The binder covers a surface of the toxin RelE from Nitrospiraceae that takes in the exposed edge of a β-sheet and the helices beside it. It is a minibinder of 70 residues, with two helices and a short strand. All structures and outcomes here are computed, so any effect on binding, however reasonable, remains unmeasured.

Target sequence: MGYHHSMKERYFTVIETEYYLGKARKILSEQQRDEVVTIVAQKPESGEMMQGTGGVYKFRYASQEGKGKRGGARIIHLPLVSRGKVYLLDMFEKNDKVNVTKAERNEMAQIVRVMKGRGT

Starting binder: DEELQRAARADVEADYEAALAILKKIYREKMAAAKSPEEKRKVVETIESVYTRLMKGMLPGPRIRIFKIQ

Computed backbone of the complex, before any changes:
Amino acid sequence: MGYHHSMKERYFTVIETEYYLGKARKILSEQQRDEVVTIVAQKPESGEMMQGTGGVYKFRYASQEGKGKRGGARIIHLPLVSRGKVYLLDMFEKNDKVNVTKAERNEMAQIVRVMKGRGT
Amino acid sequence: DEELQRAARADVEADYEAALAILKKIYREKMAAAKSPEEKRKVVETIESVYTRLMKGMLPGPRIRIFKIQ
């Protein structure tokens, strides 16, 4: 029953940055990492935008099979939808970090500003 | 597909190249506006932090995943 306009196929790219992978390998299985990639590929603006960052989003992903009811990982990502891509920027376990500080948000905003520099 | 991967990597590299050019511009602007050695030191520290995150921490990893839309 599914259909699509197959005359011209379009693609969406998810980039797992080195910083993200360094954390994700310690926290998520390979299968879980694939799931996170799929989530942001299907819904690039998943979760909530972080105030003051100019377009960074965060969402919560369950990081452990059958482990802890409140355990989870927070995924930090930058969707560049007009360019057909999402950058996975960072992640952390809920227990490691509760909130991002204002200084961290300001630094992230500068990173976003420079990453958006090729225009929109 | 090899061609899709190559194009995606080139596009990602172009993003970072542009980001670095903008960071250099910000550095020059902030240094020109700084009025004291302390202000200049803070500009350097800030720009180095952003540069480090960008180049040593935010560079794309070995994985670029390409999805067909729809």

Each round alters the parent sequence, meaning the best design so far. Replaced residues belong to the binder, and the partners they touch belong to the target.

## Round 1

What happens on changing Arg53 to Gln, when the arginine forms salt bridges with Asp90 and Glu107 and rests on Ile111?

Result: Predicted affinity holds steady, and the parent sequence stays. Gln53 keeps only the Ile111 contact, suggesting that the bridges add little net benefit.

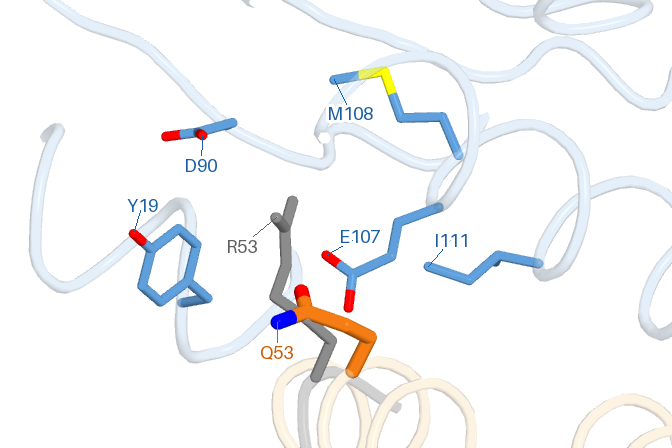
Arg53 to Gln near Asp90, Glu107 and Ile111, with the old side chain gray, the new one orange and target residues blue. Only one of the repeated predictions is pictured each time, with dashes for its possible hydrogen bonds; only those that persist from model to model count as bonds in the text.

## Round 2

How do Ala8 to Ser, Asp15 to Asn and Ile69 to Ser fare together? Ala8 grazes Thr13; Asp15 pairs with Arg83, Lys85 and Arg118 and hydrogen-bonds to Tyr87; Ile69 lies against Arg10, Tyr11 and Phe12.

Result: Computed binding goes down. Asn15 loses the salt bridges, and Ser69 retains just a backbone bond to Arg10. Either loss could be responsible.

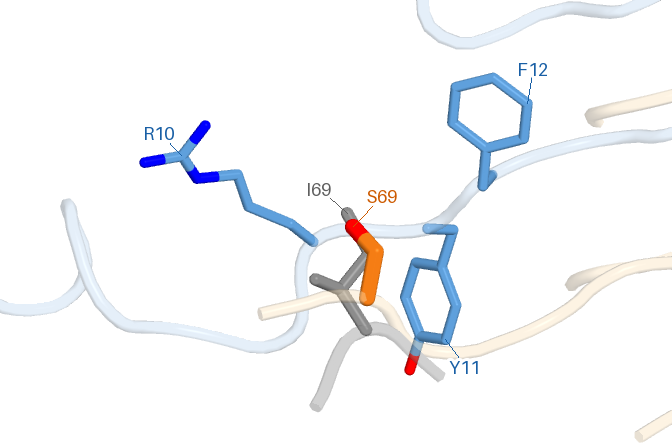
Ile69 to Ser beside Arg10, Tyr11 and Phe12.

## Round 3

Asp11 forms salt bridges with Lys85 and Arg118. What comes of Asp11 to Leu?

Result: The modelled interaction gets weaker. Leucine only brushes Tyr3 and Lys85, and the binder's Asp15 also loses Arg118. This basic patch probably prefers a negative partner.

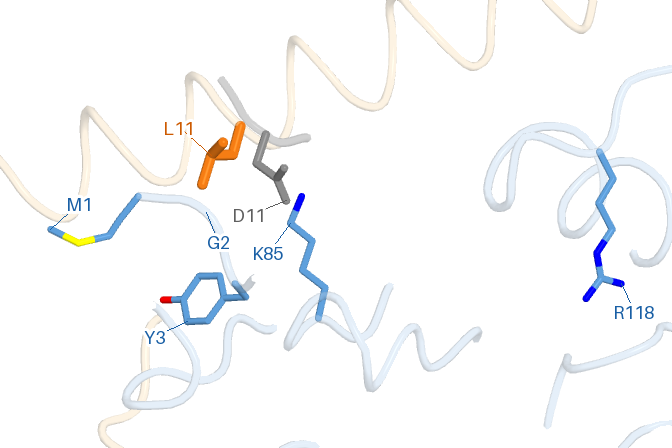
Asp11 to Leu near Tyr3, Lys85 and Arg118.

## Round 4

Does Gln70 to Asn matter, at a terminal residue with no lasting target contact?

Result: Computed binding is about level, so the parent sequence stands. Asn70 hardly reaches Arg10.

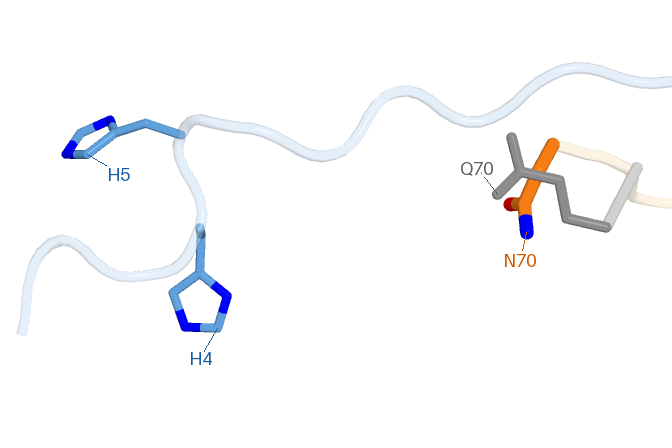
Gln70 to Asn, with the target's His4 and His5.

## Round 5

Leu4, in the first helix, leans on Tyr11. What does Leu4 to Ile do?

Result: Predicted affinity barely moves, and Leu4 stays. Isoleucine meets the same ring, so either hydrophobic shape seems to serve.

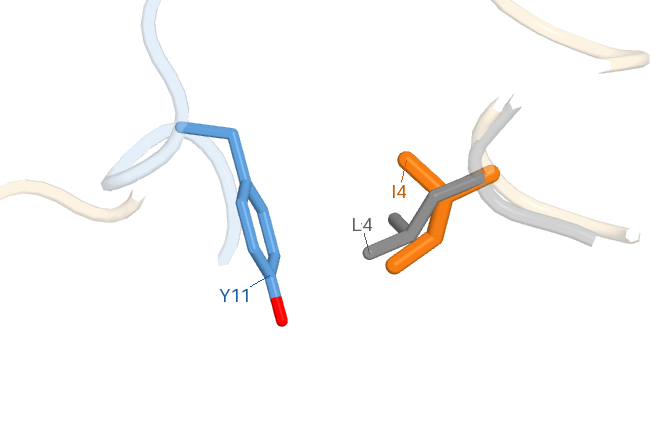
Leu4 to Ile against Tyr11.

## Round 6

What follows from Leu4 to Glu, Asp15 to Asn, Arg65 to Asp and Ile69 to Met? Leu4 touches Tyr11, Asp15 the basic patch and Ile69 Arg10 through Phe12, while Arg65, on the strand, bridges to Asp34.

Result: The variant is inferior by the score. Met69 preserves its contacts, but Glu4 leaves Tyr11, Asn15 forms no salt bridges and Asp65 sits near the like-charged Glu16. Poorer charge matching is a plausible cause, though no replacement is isolated.

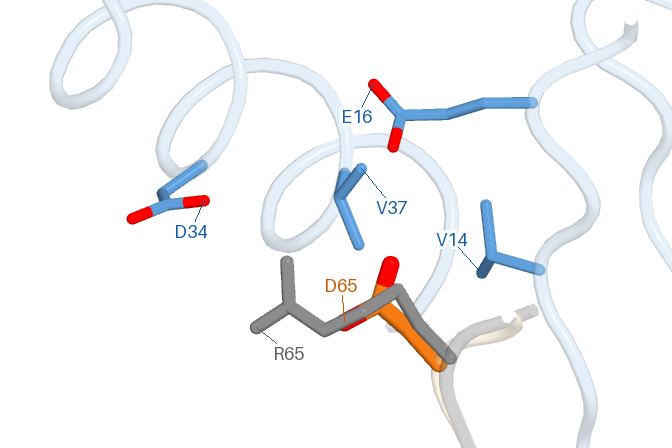
Arg65 to Asp among Val14, Glu16, Asp34 and Val37.

## Round 7

What about Ala14 to Gly, Lys42 to Glu, Pro60 to Glu and Pro62 to Ala? Ala14 touches Arg118, Lys42 has no steady partner, and the loop's Pro60 and Pro62 skim Glu18 and contact Leu21, respectively.

Result: The modelled interaction is much the same, and none is kept. Ala62 meets Thr17, and the first helix loses contacts with Arg118, so that arginine may be dispensable.

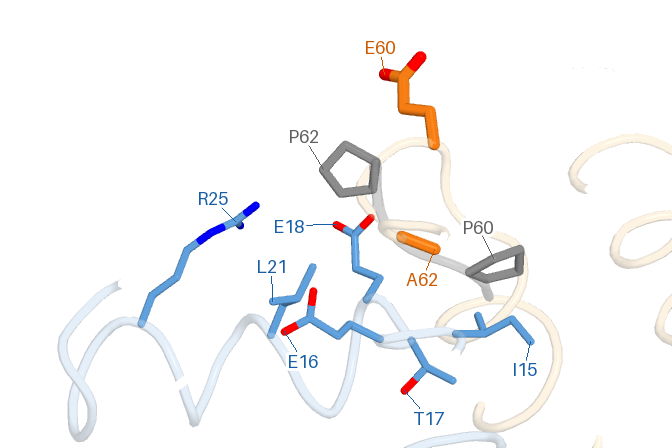
Pro62 to Ala and Pro60 to Glu near Thr17, Glu18 and Leu21.

## Round 8

Lys68 pairs with Glu9 and lies along Tyr11. How does Lys68 to Leu compare?

Result: It ties by the score and is not adopted. Leucine keeps Tyr11 and gives up Glu9, whose salt bridge appears optional.

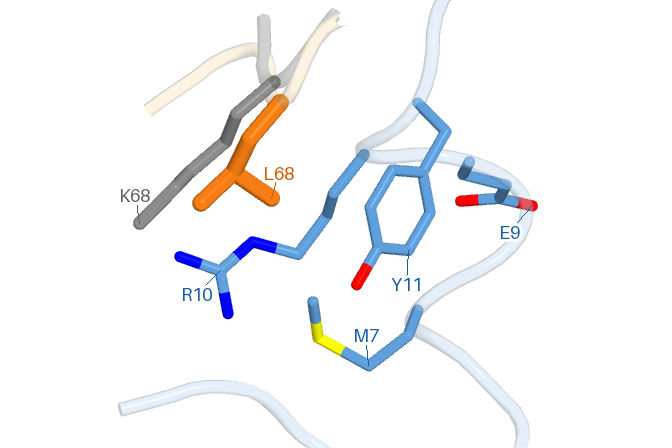
Lys68 to Leu beside Glu9 and Tyr11.

## Round 9

Thr46, in the second helix, has no steady target contact. What is the effect of Thr46 to Val?

Result: Predicted affinity rises, and this becomes the parent sequence. Val46 settles against Gln110, and the binder's Glu29 gains a salt bridge to Arg113. Trading a hydroxyl for a methyl likely helps this helix nestle against the target.

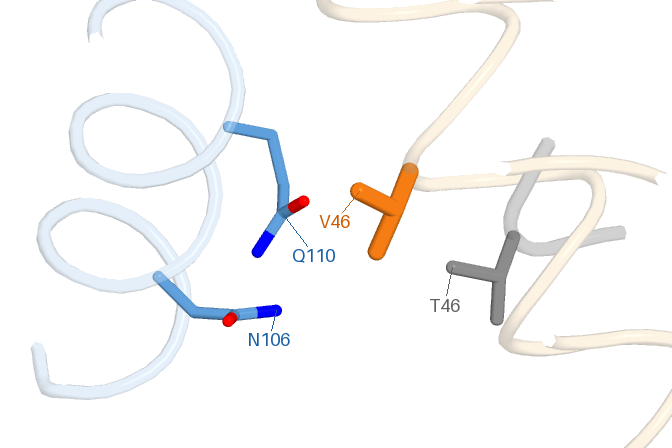
Thr46 to Val near Asn106 and Gln110.

## Round 10

Ser49 hydrogen-bonds to Glu107. Where does Ser49 to Lys lead?

Result: Computed binding goes down. Lysine forms a salt bridge with Glu107, but the binder's Val50 loses Ile111, among other lost contacts. In this setting, the longer side chain may disturb nearby packing.

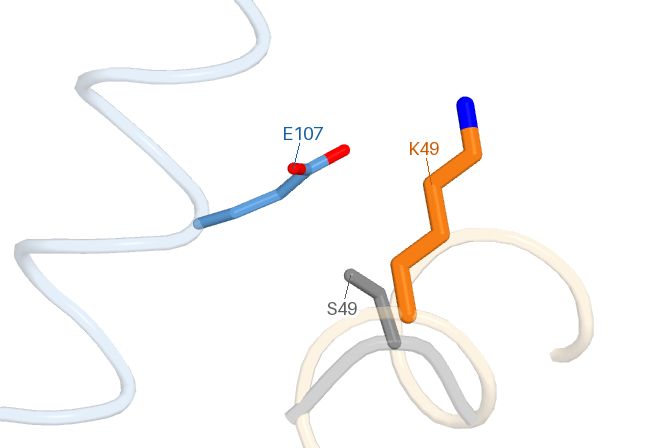
Ser49 to Lys facing Glu107.

## Round 11

Arg53 now touches Tyr19 as well as Asp90 and Glu107. What does Arg53 to Ile bring?

Result: Predicted affinity is essentially unchanged, so arginine remains. Ile53 fits against Tyr19, Leu89 and Ile111. As with glutamine, the charge seems expendable.

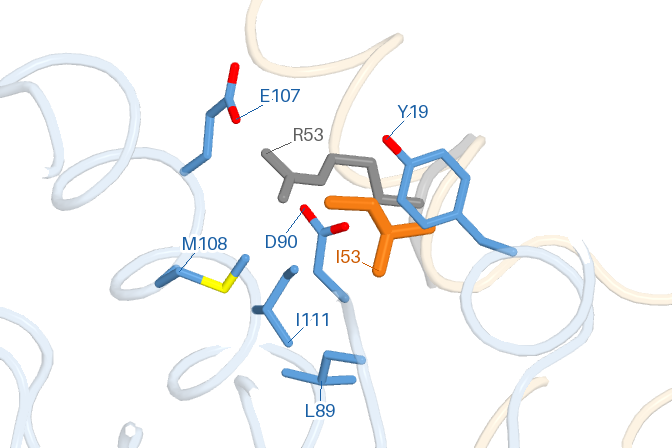
Arg53 to Ile among Tyr19, Leu89, Asp90, Glu107 and Ile111.

## Round 12

What if Ile22 to Met, Ser49 to Lys, Arg53 to Ile and Met58 to Ser come together? Ile22 contacts Val114 and Gly117, Met58 contacts Tyr87 and Met115, and Ser49 and Arg53 share Glu107.

Result: The modelled interaction gets stronger, and all four are carried forward. Met22 keeps the same partners, Lys49 hydrogen-bonds to Tyr19, Ile53 meets Tyr19, Leu89 and Ile111, and Ser58 grazes Glu18. Neither Lys49 nor Ile53 helps alone. Removing the arginine may make room for the lysine, though Met22 or Ser58 could equally contribute.

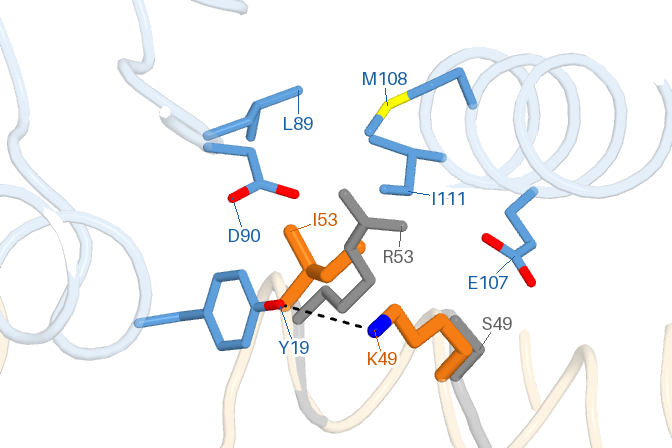
Arg53 to Ile and Ser49 to Lys near Tyr19, Leu89, Glu107 and Ile111.

## Round 13

How do Lys56 to Tyr, Gly57 to Ala and Phe67 to Pro turn out? The first two skim Glu18; Phe67 shares backbone hydrogen bonding with Phe12 and covers Val14, Val37 and Ala41.

Result: Predicted affinity falls. Pro67 touches Tyr11 and Phe12 but loses the backbone bond, and its neighbours lose Tyr11. Proline lacks an amide hydrogen and probably disrupts strand pairing, although the loop replacements may share the blame.

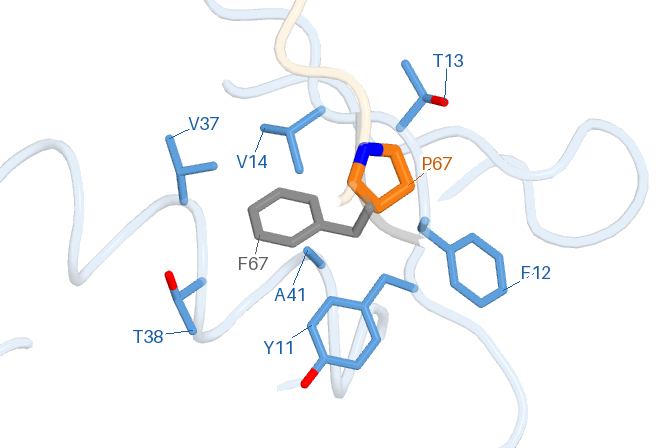
Phe67 to Pro near Tyr11, Phe12, Val14, Val37 and Ala41.

## Round 14

Ala14 currently has no stable partner. What does Ala14 to Gly do alone?

Result: Computed binding shows no clear change, and alanine stays. Gly14 grazes Arg118. The binder's Asp11 gains Arg83 while its Ala19 and Leu23 lose Val114, perhaps an even trade.

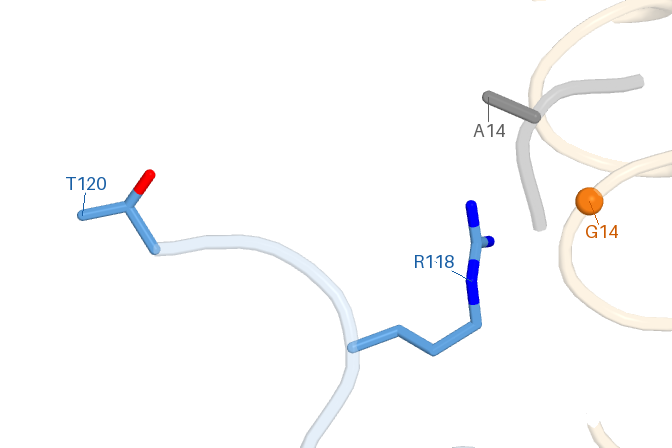
Ala14 to Gly near Arg118 and Thr120.

## Round 15

Phe67 pairs with the Phe12 backbone and covers Val14, Val37 and Ala41. What happens with Phe67 to Asn?

Result: The two are comparable by the score, and Phe67 is retained. Asparagine keeps Ala41 and, unlike proline, the backbone bond. Strand pairing thus seems to matter more than the ring.

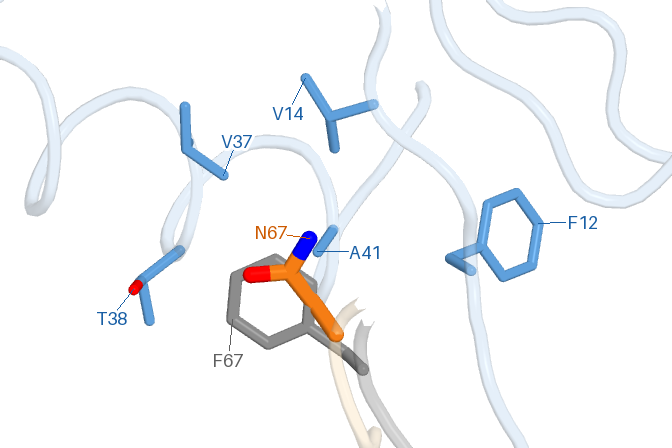
Phe67 to Asn near Phe12, Val14, Val37 and Ala41.

## Round 16

Arg65 bridges to Glu16 and Asp34, touches Val37 and bonds to the Val14 backbone. How does Arg65 to Lys perform?

Result: The modelled interaction stays similar, leaving the parent sequence in place. Lysine keeps all but Glu16, so either positive side chain apparently suits.

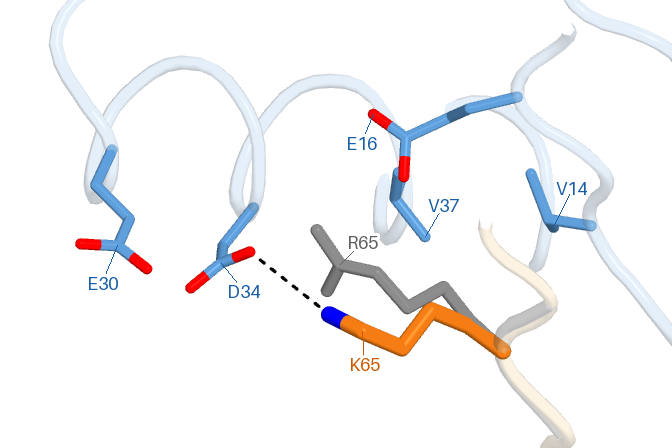
Arg65 to Lys among Val14, Glu16, Asp34 and Val37.

## Round 17

What comes of Ala14 to Gly, Glu17 to Asp and Pro62 to Ile? Of the old residues, only Pro62 has a steady partner, Ile15.

Result: The design is superior by the score and becomes the parent sequence. Gly14 makes a backbone hydrogen bond with Arg118, Asp17 stays clear of the target, and Ile62 rests on Ile15. Gly14 alone shifts the helix contacts similarly without benefit, so the others probably contribute, but the contacts do not show how.

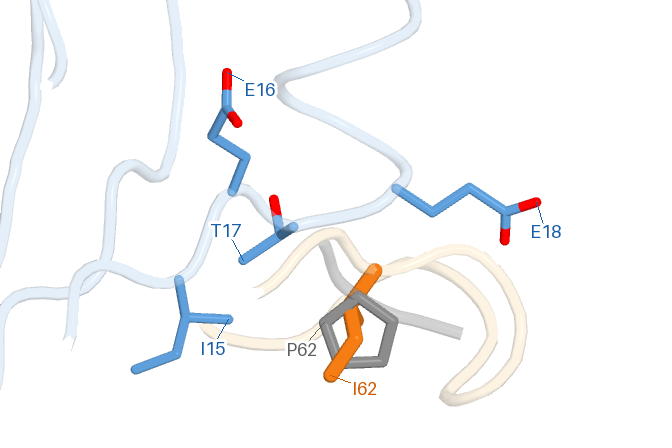
Pro62 to Ile beside Ile15, Glu16, Thr17 and Glu18.

## Round 18

Ala8 lies just within reach of Thr13. What does Ala8 to Val change?

Result: Computed binding goes down. Valine presses on Thr13, and the binder's Asp11 loses Arg83 as contacts with Val114 return. The extra bulk may nudge the helix out of position.

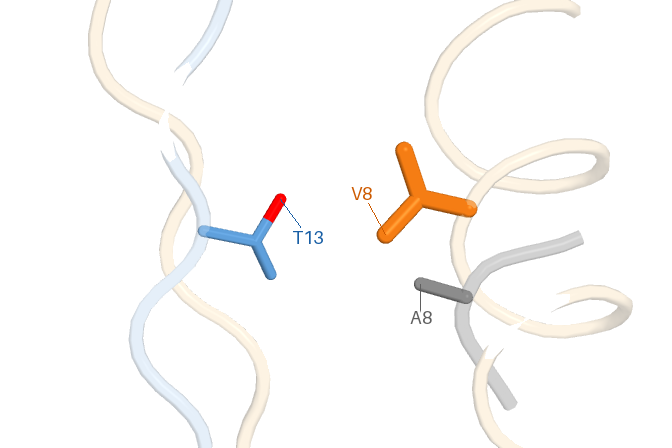
Ala8 to Val against Thr13.

## Round 19

How do Asp15 to Glu, Ala19 to Phe, Gly57 to Tyr and Ile64 to Leu fare? Asp15 engages the basic patch and Tyr87, Ala19 touches Met115, Gly57 skims Glu18, and Ile64 brushes Thr13 through Ile15.

Result: Predicted affinity falls sharply. Phe19 meets Tyr87, Val114 and Met115, Tyr57 meets Glu18 and Leu64 meets Thr13, but the whole binder shifts, and its Asp11 and Glu15 lose Arg118. Crowding is a likely cause, with no single culprit established.

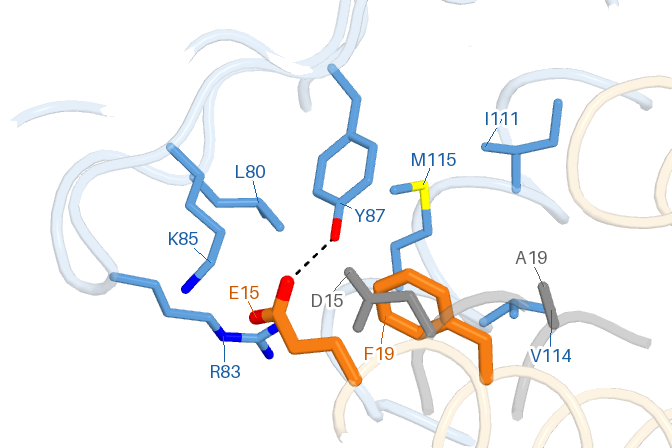
Asp15 to Glu and Ala19 to Phe near Arg83, Lys85, Tyr87, Val114 and Met115.

## What the predictions favor

The best design comes from round 17. It combines the replacements of rounds 9, 12 and 17, and is far superior to the start by the score.

Final binder: DEELQRAARADVEGDYDAALAMLKKIYREKMAAAKSPEEKRKVVEVIEKVYTILMKGSLPGIRIRIFKIQ

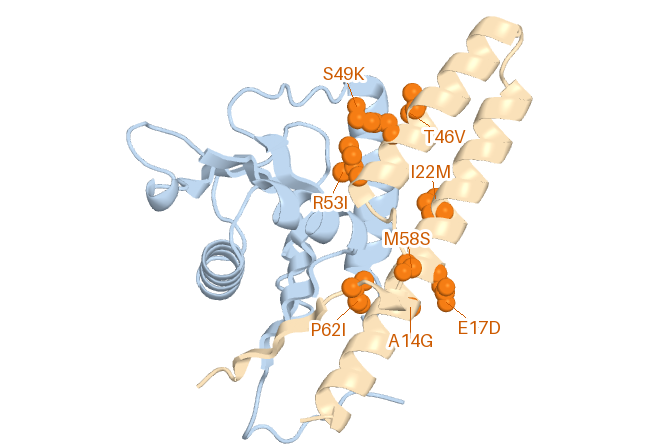
The final complex, with the target pale blue, the binder pale orange and side chains that differ from the start as orange spheres.

The predictions favor a binder strand whose residues 63 to 69 pair with the target's backbone from Arg10 to Glu16. Binder position 65 suits arginine or lysine, facing the target's Asp34, and position 69 probably suits a sizeable hydrophobic residue. Positions 67 and 68 tolerate other side chains, but proline in the strand is best avoided.

On the first helix, aspartates at binder positions 11 and 15 match the target's Arg83, Lys85 and Arg118. Removing either charge, or adding bulk at position 8 and possibly 19, accompanies lower predicted affinity.

The target's helix from Ala103 to Met115 takes mostly hydrophobic partners: in the final model, the binder's Met22, Leu23, Ile26, Val46, Val50, Ile53 and Leu54. Val46 is the only replacement that raises predicted affinity alone. The binder's Lys49, which finally pairs with the target's Glu104, is favored only alongside its companion replacements, so a new salt bridge is worth judging by the packing around it.